Side-chain changes in a nanobody against Golgi-associated plant pathogenesis-related protein 1

The surface that concerns us lies on Golgi-associated plant pathogenesis-related protein 1, where strands, loops and helical segments come together. In the models, a nanobody covered this patch, which offered a mixture of greasy, polar and charged groups.

Here is the sequence of the target: MSLDSAAFCQQILEAHNRLRQQHGSPALTMSSDLSEQAQHWAEKLAARRHLAYCELPGIGENITFFPIWIDGEKVVEHWYSENMKYEYDTPGWQAGTNYFTQIVWKTTEEIGVGRAFVLPDTTDGNADMTTHAGNLNEQVVVAFYRPAGNNNRVGQFAANVHKPTNVNSIGQE

And here is the starting nanobody: QLQLVESGGGLVQAGGSMRLSCAASRNFGIRSMGWHRQAPGKQRELVAKILFEFPAYSDSVKGRFTISRDNTKNTVYLQMNSLKVEDTAVYYCAAQLSDSLRNYWGQGTQVTVSS

In silico complex, binder last:
Amino acid sequence: MSLDSAAFCQQILEAHNRLRQQHGSPALTMSSDLSEQAQHWAEKLAARRHLAYCELPGIGENITFFPIWIDGEKVVEHWYSENMKYEYDTPGWQAGTNYFTQIVWKTTEEIGVGRAFVLPDTTDGNADMTTHAGNLNEQVVVAFYRPAGNNNRVGQFAANVHKPTNVNSIGQE
Amino acid sequence: QLQLVESGGGLVQAGGSMRLSCAASRNFGIRSMGWHRQAPGKQRELVAKILFEFPAYSDSVKGRFTISRDNTKNTVYLQMNSLKVEDTAVYYCAAQLSDSLRNYWGQGTQVTVSS
């Protein structure tokens, strides 16, 4: 575990807002009720050990299982890295880019963050995995967004996902 | 439905190097690949894994082993340097699909480090 939960959530918020500024999107604010919902969902996912989206109406979702040592900035960098696949000249839903487009979605206003630690499980086949001290265990990280991005109606991606103004600071390659 | 094929094992002298390879039958839907080993009389242990772009190592191999992935060939590698006799084991490739933490296993390859 690299950070306490408050510091982790702050890193996620700050990383979002640095990237959003580069894409011409207003800063997000952290929502306590959205974070409570994200935390509850993270705990369910850690127990079931499978990714699933909560599908709350009007709520966007970025969800990933990460190594336990990954801090919040690295989480956002991983999600944002999909930007390299996105073609701005043909705006719209594009396979493998939804995590990026949600991060920068202009009309999204709030984020909530939760995470839970995944304990080793021995239910699969030759499941001899033992808990090792250190960095081999995982966490699931859940970000909820309101209003949801990734609306696939005509014109919505063009209005909400803009080219960055400074590519040197975001590690685009 | 996922198949894993290891290669690269064999006999090597202590202090030497060896590279293991593991080819997956497909690369989409795979969240992680990694290596476990089982020495005679010991429990199988996780050695290294790469989850997305993030490698992680057990303490016993950190600094000596490097895990890497070639996305164009659906292949993960374990470069083993500064080998010790205690690294002698059967090395198993493992992979996890994006929708579960269930491991799929290769058949294993023997690595023997002689003094």

Every structure and every verdict on binding here was computed, and none was measured. Residues are numbered sequentially along each chain, without an antibody numbering scheme. At each step, a script made one mutation in the best design so far, and the variant was compared with that design. The starting nanobody could not be placed on the target with any confidence.

The first step was R31→K, in the binder's CDR1, and predicted affinity decreased. Lysine kept the positive charge but gave up arginine's broad, hydrogen-bonding guanidinium group. That may have mattered, but neither version had a reliable pose, so no contact could be blamed. R31 stayed.

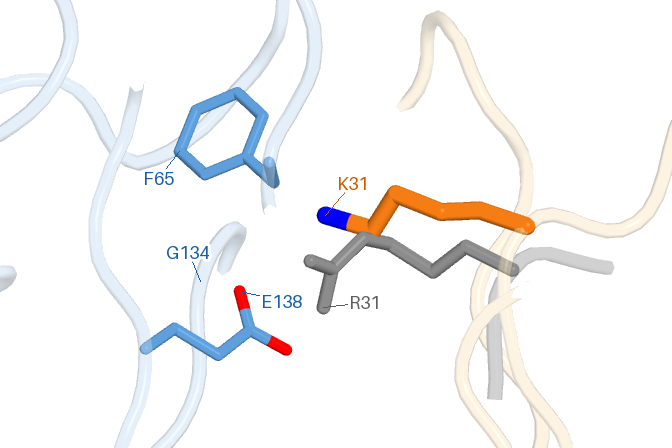
The binder's R31→K mutation, with the old side chain in gray, the new one in orange, and target residues F65, G134 and E138 in blue. Throughout, dashed lines are the polar contacts of just the one model drawn; a bond that most other predictions lack is treated as absent in the text.

In CDR2, E53→T was predicted to be harmful. A negatively charged side chain became a shorter, neutral, branched one. With the placement uncertain both before and after, there were no contacts to explain the loss, and the glutamate was retained.

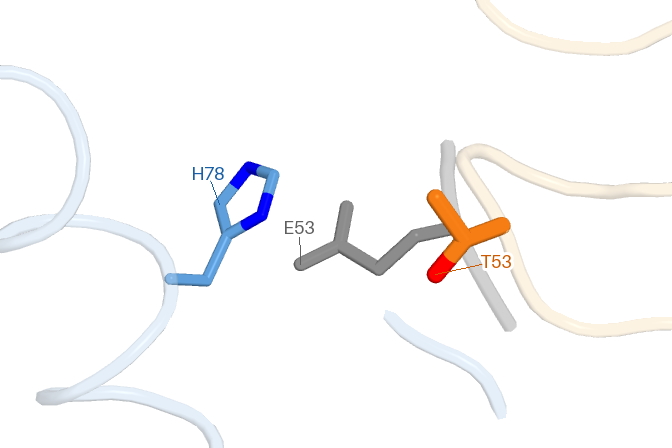
E53→T on the binder, shown with target H78.

Moving to CDR3, R102→G left predicted affinity about the same. Neither design settled convincingly on the target. Removing the whole side chain at no evident cost suggested that the arginine contributed little in this background, and the starting sequence remained the best design so far.

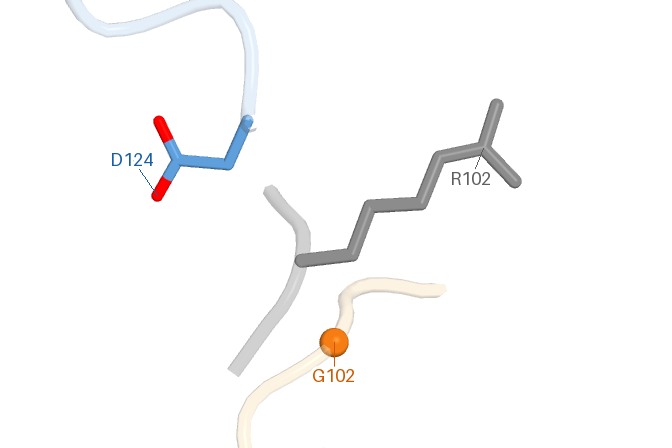
R102→G on the binder, shown with target D124.

At the same position, R102→P gave what was expected to be a weaker binder. Again there was no trustworthy pose to inspect. Since glycine had been tolerated, the likelier trouble was proline itself, which restricts the backbone and lacks an amide hydrogen. The mutation was dropped.

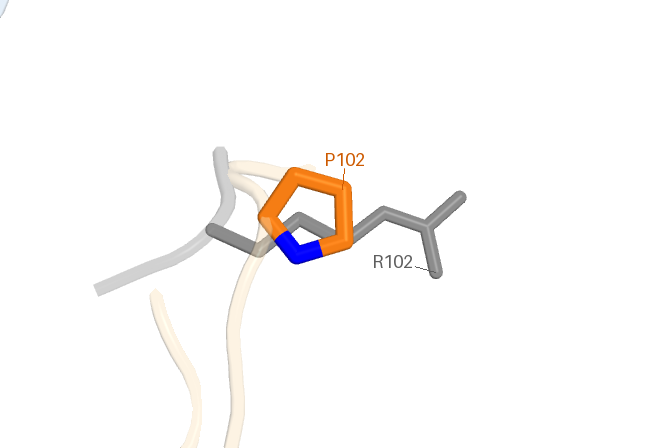
R102→P, with the old binder laid onto the new pose and no target residue near enough to draw.

Nearby in CDR3 came D99→I, and predicted affinity fell. This exchanged a small acidic side chain for a branched, greasy one. Both complexes were too uncertain to show why that was unfavorable, and D99 was kept.

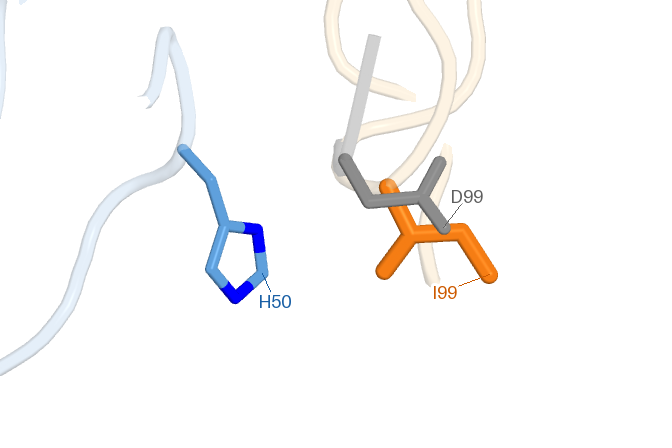
D99→I and target H50, with the old binder laid onto the new pose.

One residue earlier, S98→E was predicted to be helpful. The nanobody now took up a confident position on the target, yet E98 itself made no consistent contact there. An indirect effect on the shape or charge of CDR3 was possible, but the contacts did not explain the gain. This variant became the best design so far.

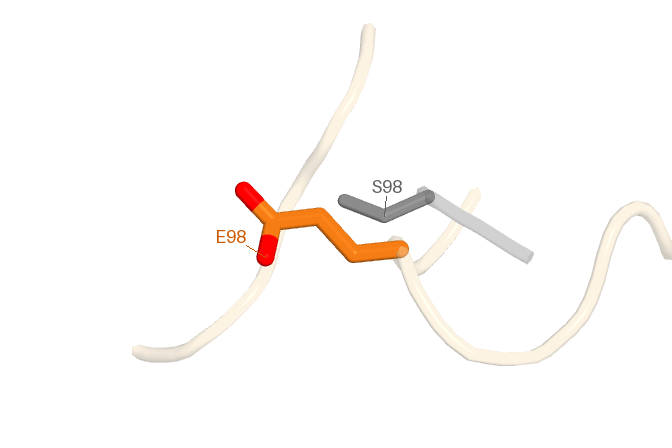
S98→E on the binder, with no target residue near enough to draw.

With E98 in place, L101→V in CDR3 lowered predicted affinity. The leucine had rested against target R49, and with valine the pose was no longer dependable. Arginine has a hydrocarbon stem that a greasy neighbor can lean on, and valine, shorter and branched closer to the backbone, may have failed to reach it. Leucine stayed.

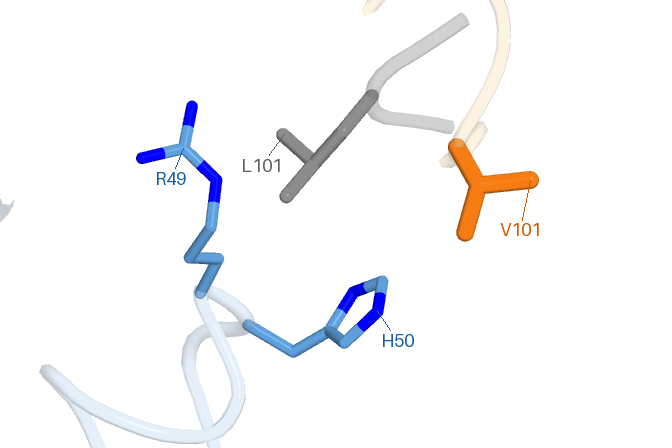
L101→V with target R49 and H50, the variant laid onto the earlier design's pose.

The next CDR3 variant, N103→D, was expected to be a weaker binder. The asparagine had formed a hydrogen bond with target D124, whereas the variant could not be placed reliably. Aspartate has nearly the same shape but carries a negative charge, so repulsion from D124 was a reasonable inference. The mutation was set aside.

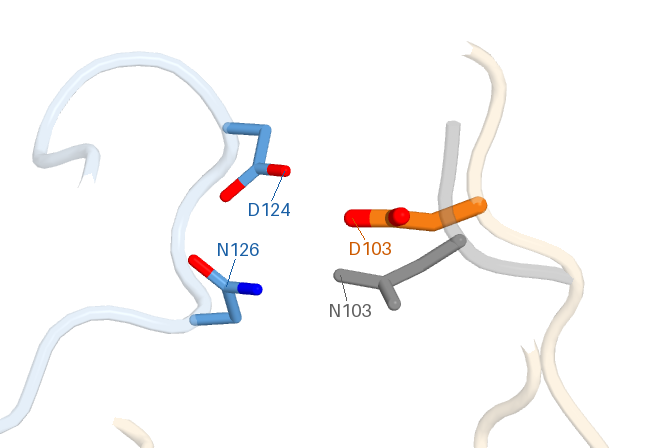
N103→D with target D124 and N126, the variant laid onto the earlier design's pose.

Back in CDR1, R31→D brought a large decrease in predicted affinity. In the best design so far, R31 made a salt bridge with target E138, and with aspartate the pose became uncertain. Reversing the charge presumably turned attraction into repulsion. Lysine had also fared worse, although in the starting background, which hinted that arginine's reach or hydrogen-bonding geometry counted along with its charge. R31 was retained.

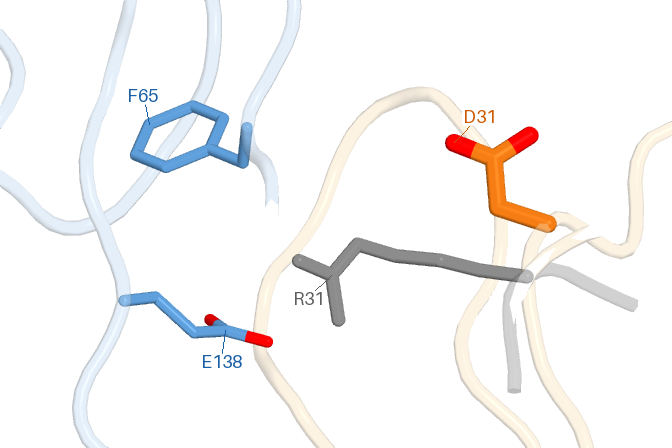
R31→D on the binder, shown with target F65 and E138.

Then N103→P, in CDR3, was predicted to be harmless, with no clear gain either. The hydrogen bond to target D124 disappeared, and the proline only grazed target M129. The pose also shifted. Binder R31 gained a hydrogen bond to the backbone of target R49 and settled against target F65, while binder K49 gained a hydrogen bond to the backbone of target M129.

Those additions may have offset the loss. The bond to D124 was apparently dispensable, which fitted the idea that aspartate's problem had been its charge. The best design so far kept N103.

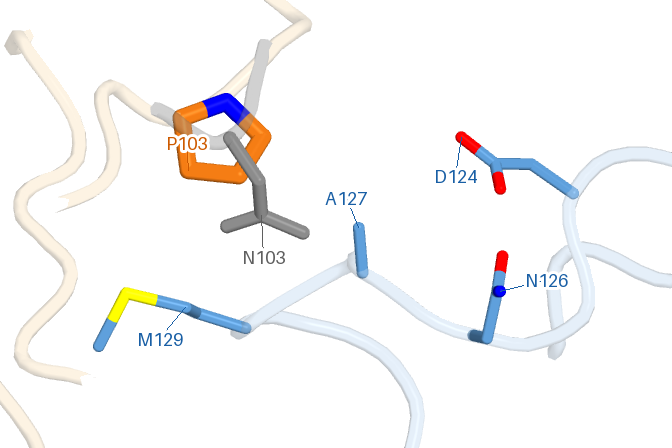
N103→P on the binder, shown with target D124, N126, A127 and M129.

With A56→G, in CDR2, predicted affinity increased greatly. The alanine had pressed against target L136, while the glycine just brushed target N135 and L136, so extra contact was not the explanation. Perhaps removing the methyl group relieved crowding, or glycine allowed a backbone shape that suited the surface better. G56 was carried forward alongside E98.

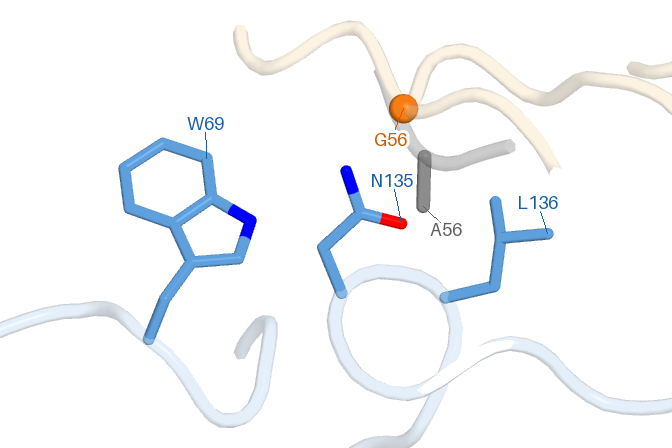
A56→G on the binder, shown with target W69, N135 and L136.

In the same loop, F54→V was expected to make a far weaker binder. The phenylalanine ring had nestled against target P67, W69 and I70, and with valine no convincing pose remained. Valine is hydrophobic too, so the result suggested that this greasy patch called for the size and flat face of the ring. F54 stayed.

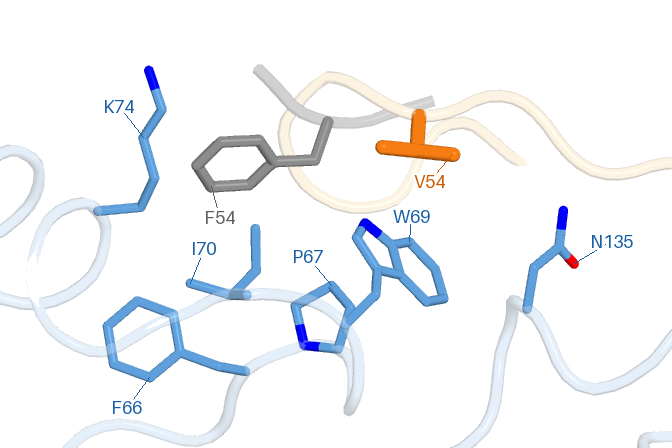
F54→V on the binder, shown with target F66, P67, W69, I70, K74 and N135.

The following step, L51→V in the binder's CDR2, raised predicted affinity. Leucine had lain against target F66, P67 and E138, and valine kept only the contact with P67. Meanwhile the neighboring binder residue, F52, came into contact with target F66. The smaller side chain plausibly made room for those aromatic rings to meet, and it may also have drawn hydrocarbon away from the charged E138. V51 joined the best design so far.

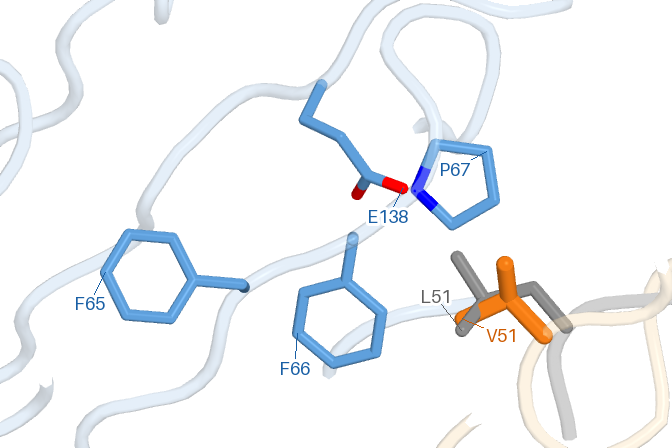
L51→V on the binder, shown with target F65, F66, P67 and E138.

Further along CDR2, Y57→E gave what was expected to be a stronger binder. Tyrosine had made only glancing contact with target N135 and L136, and glutamate merely skimmed L136. No new salt bridge or hydrogen bond to the target appeared, so the contacts left the reason open. E57 was carried forward.

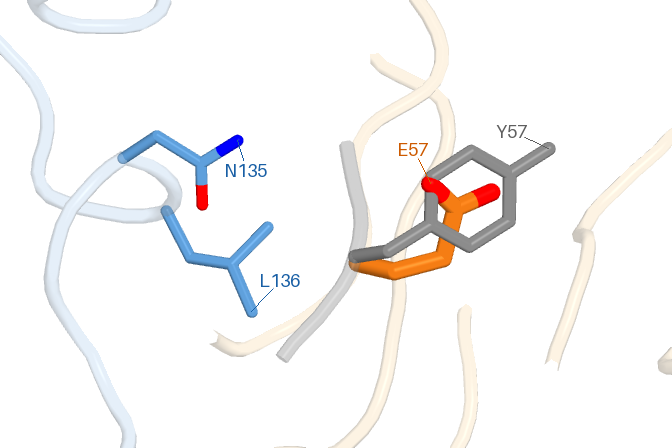
Y57→E on the binder, shown with target N135 and L136.

Also in CDR2, F52→S was predicted to be very harmful. The ring had sat against target T64, F66 and H78, whereas serine made a hydrogen bond to the backbone of target F65. The effects spread beyond the loop. Binder R31 lost its own hydrogen bond to that backbone, and binder D99 and L101 lost their backbone pairing with target L51 and R49, respectively.

There were new contacts too. Binder R31 bonded to the backbone of target R49 and leaned on target F65, and binder R44 met target A127. These evidently did not compensate. The ring probably both filled a hydrophobic site and helped keep the other loops in register, and F52 was retained.

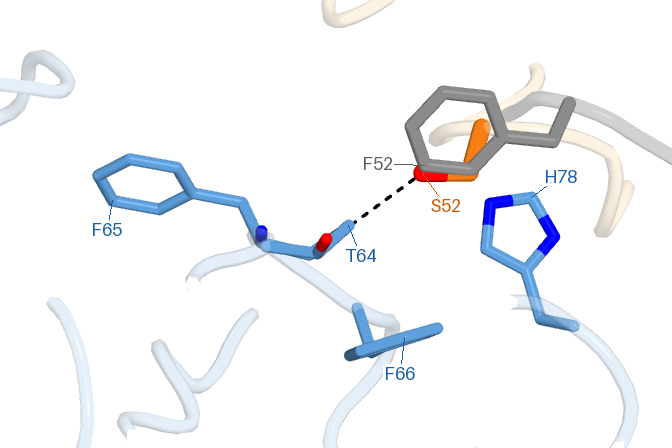
F52→S on the binder, shown with target T64, F65, F66 and H78.

The best design overall therefore carried L51→V, A56→G, Y57→E and S98→E. It had a confidently modelled interface and was expected to be a far stronger binder than the start.

Its sequence was: QLQLVESGGGLVQAGGSMRLSCAASRNFGIRSMGWHRQAPGKQRELVAKIVFEFPGESDSVKGRFTISRDNTKNTVYLQMNSLKVEDTAVYYCAAQLEDSLRNYWGQGTQVTVSS

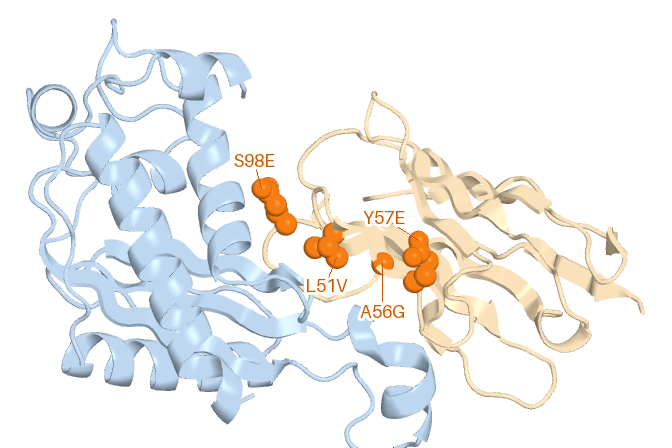
The whole final complex, with the target in pale blue, the binder in pale orange, and the side chains that differ from the start as orange spheres.

So what did this target want from a binder? The predictions favored an aromatic core in CDR2, with binder F52 against target T64, F66 and H78, and binder F54 against target F66, P67, W69 and I70. Beside that core, they favored positive charge facing target E138, supplied by binder R31 and K49, and a glutamate at binder position 53, which hydrogen-bonded to target H78. Binder K49 and the framework residue L46 also lay against target L136, although neither was varied.

In CDR3, the favored arrangement paired the backbones of binder D99 and L101 with target L51 and R49, with the side chain of L101 reaching target R49, F65 and V118. The models preferred smaller residues near the aromatic core, valine at binder position 51 and glycine at 56. They also preferred glutamate at 57 and 98, for reasons the contacts did not reveal.

On the binder, the predictions argued against shrinking F52, F54 or L101, replacing R31 even with lysine, exchanging E53 for threonine or D99 for isoleucine, and placing proline at 102 or aspartate at 103. Above all, they favored keeping both aromatic rings and the arginine facing target E138.